A surface rich in histidines and charged side chains poses a chemical problem: a binder must displace water from polar groups and repay that cost with packing and well-placed polar partners. The site considered here, on a bacterial YcfA family protein, spread such groups across strands, loops and a helix.

Target sequence: MKLPLLTGRQVLATLSRLGFIEIHRKGSHVKMKHPDGRVIVFPFHDPVDRYTLKGALQDAGIPIADFLKEIK

Starting design, an 86-residue minibinder: SEEEQRRALIRRVIALQRRVLRLVAEYRERAPDDDDPDLELEIEALEADIRHTRRAAREMPVEELRRAVRGLRRDYREVRAEIEAR

This is the structural model for those sequences.
């Protein structure tokens, strides 16, 4: 439900565990794609804004619970 | 007060959203045949970040809202610079 404050590297690592692969970076944003076709773009800042990250996860069809489960 | 600071930050996010809309409209008018999917993605990502920030602004801790606004302004300046280089 509530996202912790994470670094850009932590967000990237967590999405990688969910099967997303980084395909591009532009400006301050990182784009990752899952083999099933889902795409997420998030701001690579330290920390990543929690509310922006929540919106990005929802837009990409990534359940927040699935993301939280993979945070290490 | 924190509520006065929040209202001022919200006004800045709204103003920034309008600046992005104008910047993008002017870019598309000036360079209608420019086909750069990376720039288009960066524009869409900035628009989404602003929308998400605006949606959450009333519930965000003021410190986080302030940090988010600084990041949005930095991102806007990067997009603007790239557009102006074309």
């Amino acid at each position: 439900m509530k996202l912790p404050l994470l670094t850009g590297r932590q967000v990237l690592a967590t999405l990688s565990r969910l099967g997303f692969i980084e395909i591009h970076r532009k400006g301050s944003h990182v784009k990752m794609k899952h083999p099933d076709g889902r795409v997420i773009v998030f701001p690579f800042h330290d920390p990543v804004d929690r509310y922006t990250l929540k919106g990005a996860l929802q837009d990409a069809g990534i359940p927040i619970a699935d993301f939280l489960k993979e945070i290490k | 007060s924190e509520e006065e600071q929040r209202r001022a930050l919200i006004r800045r996010v709204i103003a920034l959203q309008r600046r992005v809309l104008r910047l993008v409209a002017e870019y598309r008018e000036r360079a209608p045949d420019d086909d750069d999917p990376d720039l288009e993605l960066e524009i869409e990502a900035l628009e989404a970040d602003i929308r998400h920030t605006r949606r959450a602004a009333r519930e965000m801790p003021v410190e986080e809202l302030r940090r988010a606004v600084r990041g949005l302004r930095r991102d806007y300046r990067e997009v603007r610079a790239e557009i102006e280089a074309r």

All structures and outcomes below are computed predictions, not measurements, and real binding may differ.

At the start, binder helix 2 ran from the target's strand residues H24, H29 and K31 to its helical residues Y51, T52 and D59. The following binder loop rested on target Y51, and helix 3 returned past target R50, P47, S28 and K26. Each mutant was made from the best design so far, called the baseline, and its edits were carried forward only if predicted binding improved.

## Mutant 1: L41F and D49T

With L41F and D49T, predicted affinity went up. In binder helix 2, L41 had lain against target K31 and V41. The larger, flatter F41 kept both and also reached target H24, K26 and H29, although binder D38 stopped packing against H24. Binder T49 retained the aspartate's hydrogen bond to target H29 and its contact with target T52, but no longer packed against H29.

Broader coverage of the strands by the ring was a plausible source of the gain, as was the lower cost of burying a neutral threonine. The edits came together, so neither could be credited alone. Both entered the baseline.

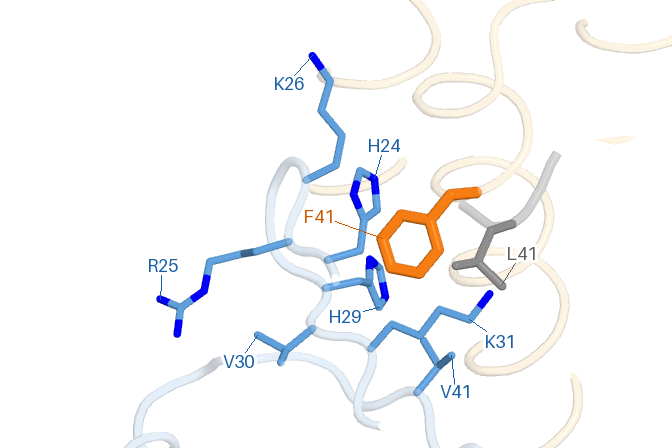
L41F beside target H24, K26, H29, K31 and V41, with the old side chain gray, the new one orange and target residues blue. Each close-up shows one of several predicted models, with close polar atoms joined by dashes; some don't hold up in repeat predictions, and the text doesn't count them.

## Mutant 2: E64Y

The modelled interface of E64Y was likely worse than that of the baseline. E64, in binder helix 3, had formed a salt bridge with target R50 while lying near the like charge of target D49. Tyrosine removed both interactions and leaned on target Y51 instead. Elsewhere, two salt bridges appeared, but binder D75 lost its hydrogen bond to target S28. The pairing with R50 may have been worth more than relief of the repulsion.

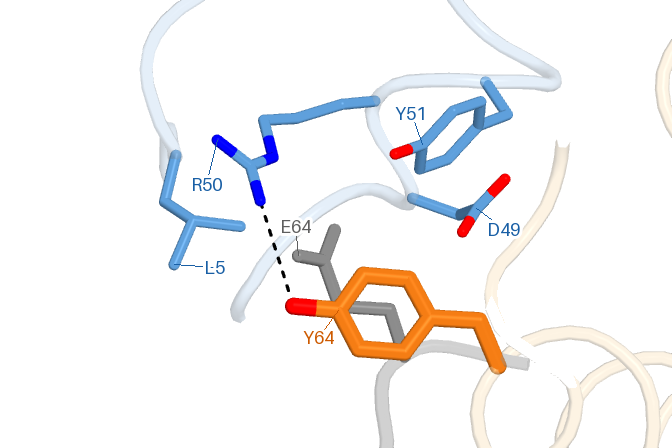
E64Y with target L5, D49, R50 and Y51.

## Mutant 3: E40Q

E40Q against the baseline was roughly a tie in predicted binding. Neither glutamate nor glutamine at this helix 2 position made a lasting contact with the target, which probably explains why the charge mattered little. Hydrogen bonds appeared from binder D75 and E78 to target H45 and S28, respectively, without evident benefit. The edit was not kept.

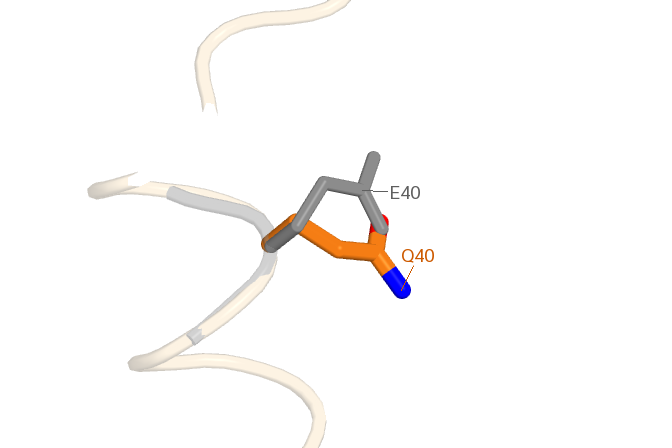
E40Q, with no target residue near enough to be drawn.

## Mutant 4: R74Q

With R74Q, predicted affinity stayed about level. R74, in binder helix 3, had hydrogen-bonded to the target's loop residue H45, whereas glutamine found no consistent partner. That bond appeared dispensable, as polar contacts often are when water can replace them. The baseline retained R74.

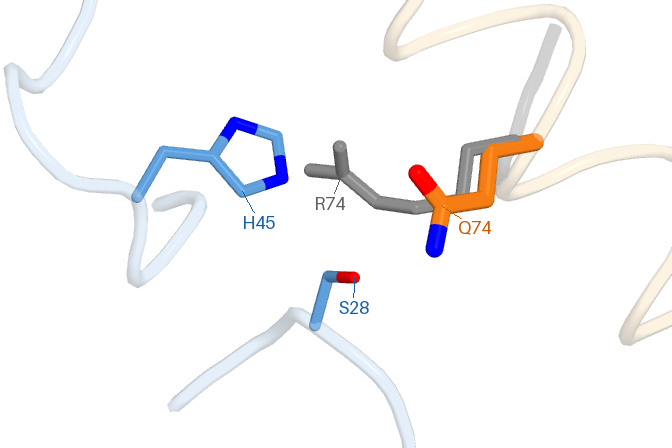
R74Q with target S28 and H45.

## Mutant 5: E64A and R74E

The computed interface of E64A with R74E was far worse than the baseline's. Binder A64 only grazed target D49 and could not form the salt bridge to target R50, while binder E74 lost the hydrogen bond to target H45. The earlier mutants made position 64 the likelier cause, since both replacements there removed the bridge and R74Q had been tolerated. However, a charge reversal is more drastic than a neutral substitution, and neither edit was tested alone.

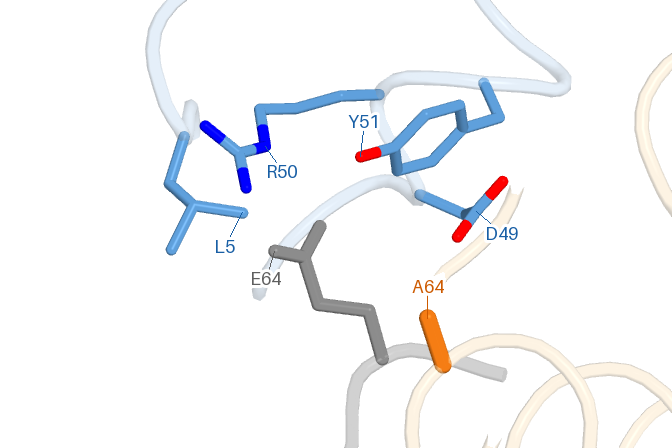
E64A with target L5, D49, R50 and Y51.

## Mutant 6: R67P

Between R67P and the baseline, the predicted advantage lay with the baseline. Binder R67 had rested against P47 in a target loop. Proline made no sustained contact, and binder T49 also lost its packing against target T52. Besides being short, proline lacks the backbone amide hydrogen that a helix uses, so it may also have disturbed helix 3.

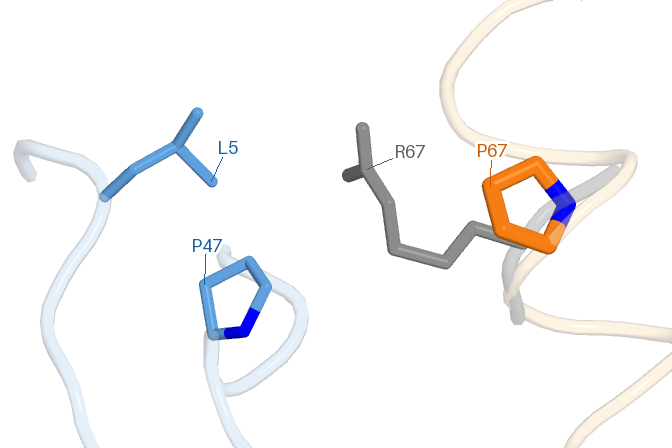
R67P with target L5 and P47.

## Mutant 7: A68Y

With A68Y, predicted affinity fell sharply. A68, in binder helix 3, had only brushed target D49. Tyrosine packed against that residue and hydrogen-bonded to both it and target T52. Other contacts shifted: binder E42 and E44 gained salt bridges, but binder T49, D75 and E82 lost their respective interactions with target T52, S28 and K26. The bulky ring may have won its local bonds by displacing the binder from a better overall fit.

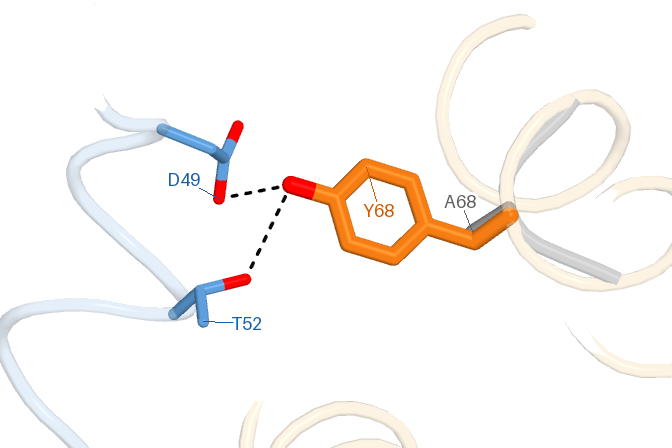
A68Y with target D49 and T52, the old binder superimposed on the new pose.

## Mutant 8: E42N

For E42N, the modelled interface was likely poorer than the baseline's. In the baseline, E42 of binder helix 2 lay along target K26 and hydrogen-bonded to the backbone of target G27. Asparagine kept only the K26 contact, and the hydrogen bond from binder T49 to target H29 also disappeared. The shorter, neutral side chain probably lacked the reach and charge suited to this basic patch.

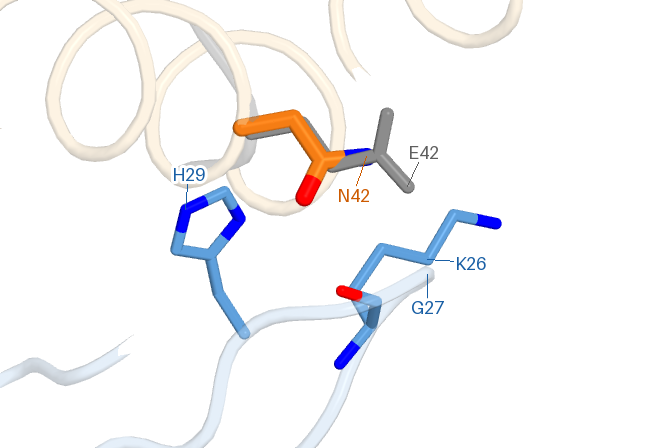
E42N with target K26, G27 and H29.

## Mutant 9: E42R

E42R versus the baseline gave a large advantage in predicted binding to the baseline. Arginine still touched target K26, but the bond to the target G27 backbone was lost, as was the packing of binder D38 against K26. Both replacements of E42 had thus given up the backbone bond. Arginine also placed a positive charge beside a lysine, which could account for its heavier penalty.

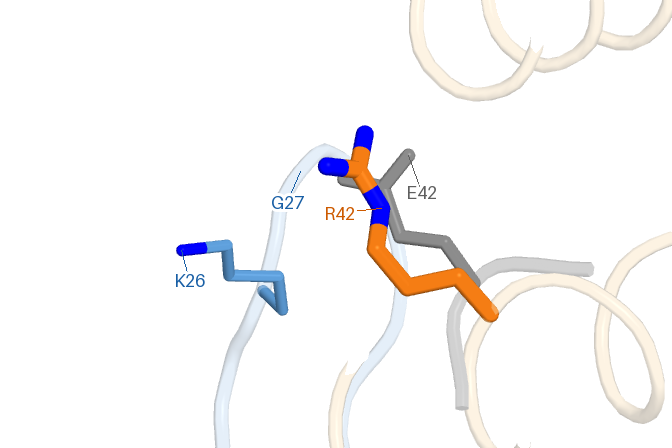
E42R with target K26 and G27.

## Mutant 10: A68R

With A68R, expected affinity dropped steeply. Where alanine had scarcely met the target, arginine formed a salt bridge with target D49 and a hydrogen bond with target T52. Further salt bridges appeared elsewhere, yet binder T49 again came away from T52. Two chemically different large residues had now fared similarly at position 68, suggesting that limited room mattered more than polar complementarity.

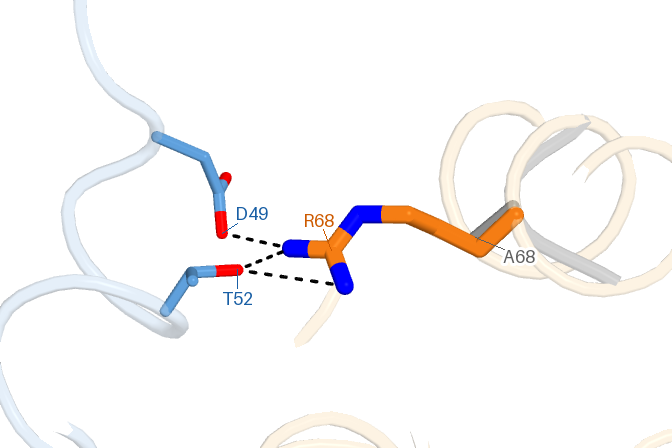
A68R with target D49 and T52, the old binder superimposed on the new pose.

## Mutant 11: R67F

The predicted interface of R67F was likely weaker than that of the baseline. Aromatic rings often stack well on proline, but binder F67 made only glancing contact with target P47. Phenylalanine fits a helix far more readily than proline does, so reduced packing on P47 was the simplest explanation common to both edits at this position. The flexible arginine chain seemed better able to lie against the loop.

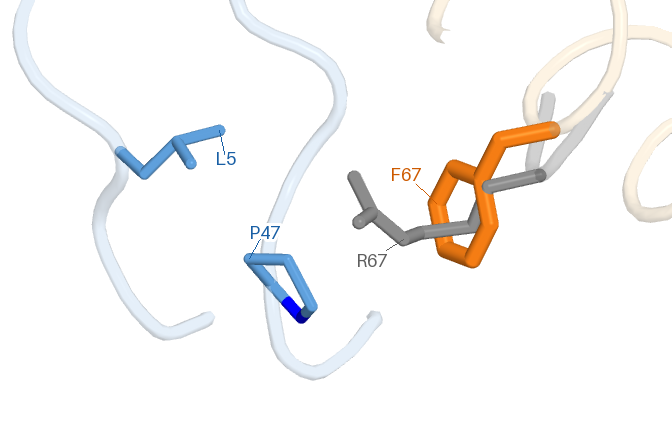
R67F with target L5 and P47.

## Mutant 12: P61R

In the comparison with P61R, predicted binding strongly favored the baseline. P61, in the loop between binder helices 2 and 3, had packed against the ring of target Y51, and arginine made no stable contact in its place. Binder E64 no longer sat near the like charge of target D49, but this did not compensate. Proline probably supplied both a compact nonpolar surface and a restraint on the loop.

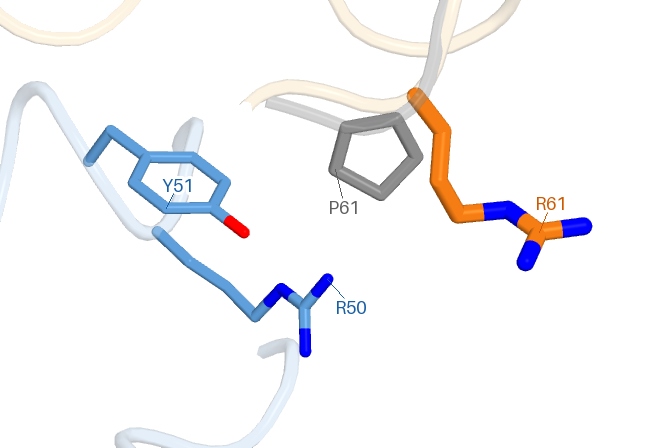
P61R with target R50 and Y51.

## Mutant 13: H52Y

With H52Y, predicted affinity went down. H52, in binder helix 2, had sat against T52, G55 and A56 of the target helix and hydrogen-bonded to target D59. Tyrosine preserved all of these interactions and added packing against D59, while binder D75 gained a hydrogen bond to target H45. The contacts did not explain the decline.

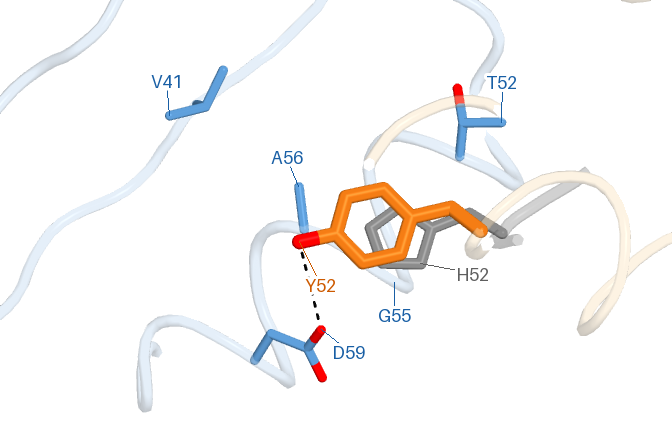
H52Y with target V41, T52, G55, A56 and D59.

## Mutant 14: H52D and E82Q

For H52D with E82Q, the modelled interface was much worse than the baseline's. Binder D52 only skimmed target T52 and G55 and lost the hydrogen bond to target D59. In helix 3, binder Q82 replaced the salt bridge to target K26 with a marginal contact. Placing an acid near D59 and withdrawing one from K26 could each have been costly, but their shares could not be separated.

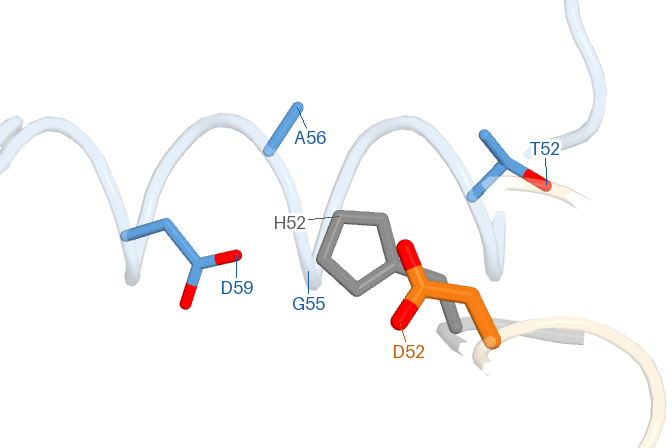
H52D with target T52, G55, A56 and D59.

## Mutant 15: G71Y

G71Y versus the baseline gave a large advantage in predicted binding to the mutant. G71, in binder helix 3, had hardly reached target H45. Tyrosine packed against H45 and hydrogen-bonded to the backbone of target D46 and P47, with no contacts lost elsewhere. It appeared to fill vacant space beside the target loop, and replacing glycine may also have steadied the helix. G71Y joined the baseline.

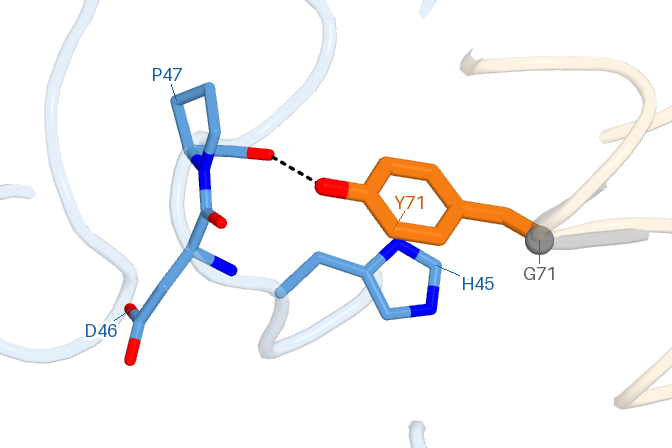
G71Y with target H45, D46 and P47.

## Mutant 16: F41S

With F41S, predicted affinity fell by a wide margin. Binder F41 had spanned target H24, K26, H29, K31 and V41, whereas serine kept only a faint contact with K31. Binder Y71 also lost its bond to the target P47 backbone, and new hydrogen bonds from binder D75 and E78 did not make up the deficit. This supported the value of a large nonpolar residue at position 41, without establishing how much phenylalanine had improved on leucine.

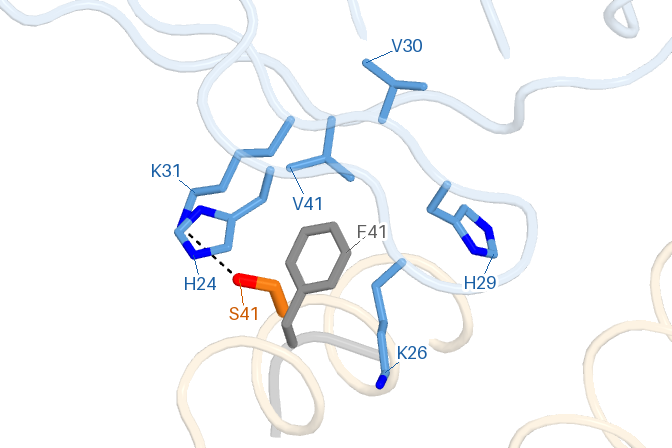
F41S with target H24, K26, H29, K31 and V41.

## Final design

The best design carried L41F, D49T and G71Y. It was predicted to bind far better than the starting design, and its interface was modelled with confidence.

Final sequence: SEEEQRRALIRRVIALQRRVLRLVAEYRERAPDDDDPDLEFEIEALEATIRHTRRAAREMPVEELRRAVRYLRRDYREVRAEIEAR

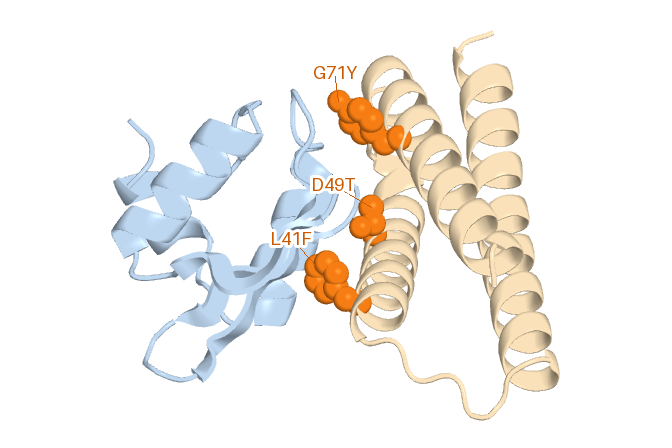
The final complex, with the target pale blue, the binder pale orange and side chains that differ from the start as orange spheres.

The predictions favored a binder with two aromatic anchors: F41 across the target's strands, and Y71 against target H45 and the adjoining loop backbone. They also favored binder P61 on target Y51, binder R67 on target P47, and histidine at binder position 52 facing target D59. Glutamate was preferred at binder position 42, beside target K26 and G27, and at 64, opposite target R50. Binder T49 and E82 made polar contacts with target H29 and K26, although their individual worth was not isolated. Binder positions 40 and 74 tolerated glutamine.

The predictions disfavored a small polar residue at binder position 41, arginine at 42 or 61, proline or phenylalanine at 67, and bulk at 68, where alanine outperformed residues that made more bonds. Larger side chains seemed to help only where there was room for them and the surrounding contacts largely survived.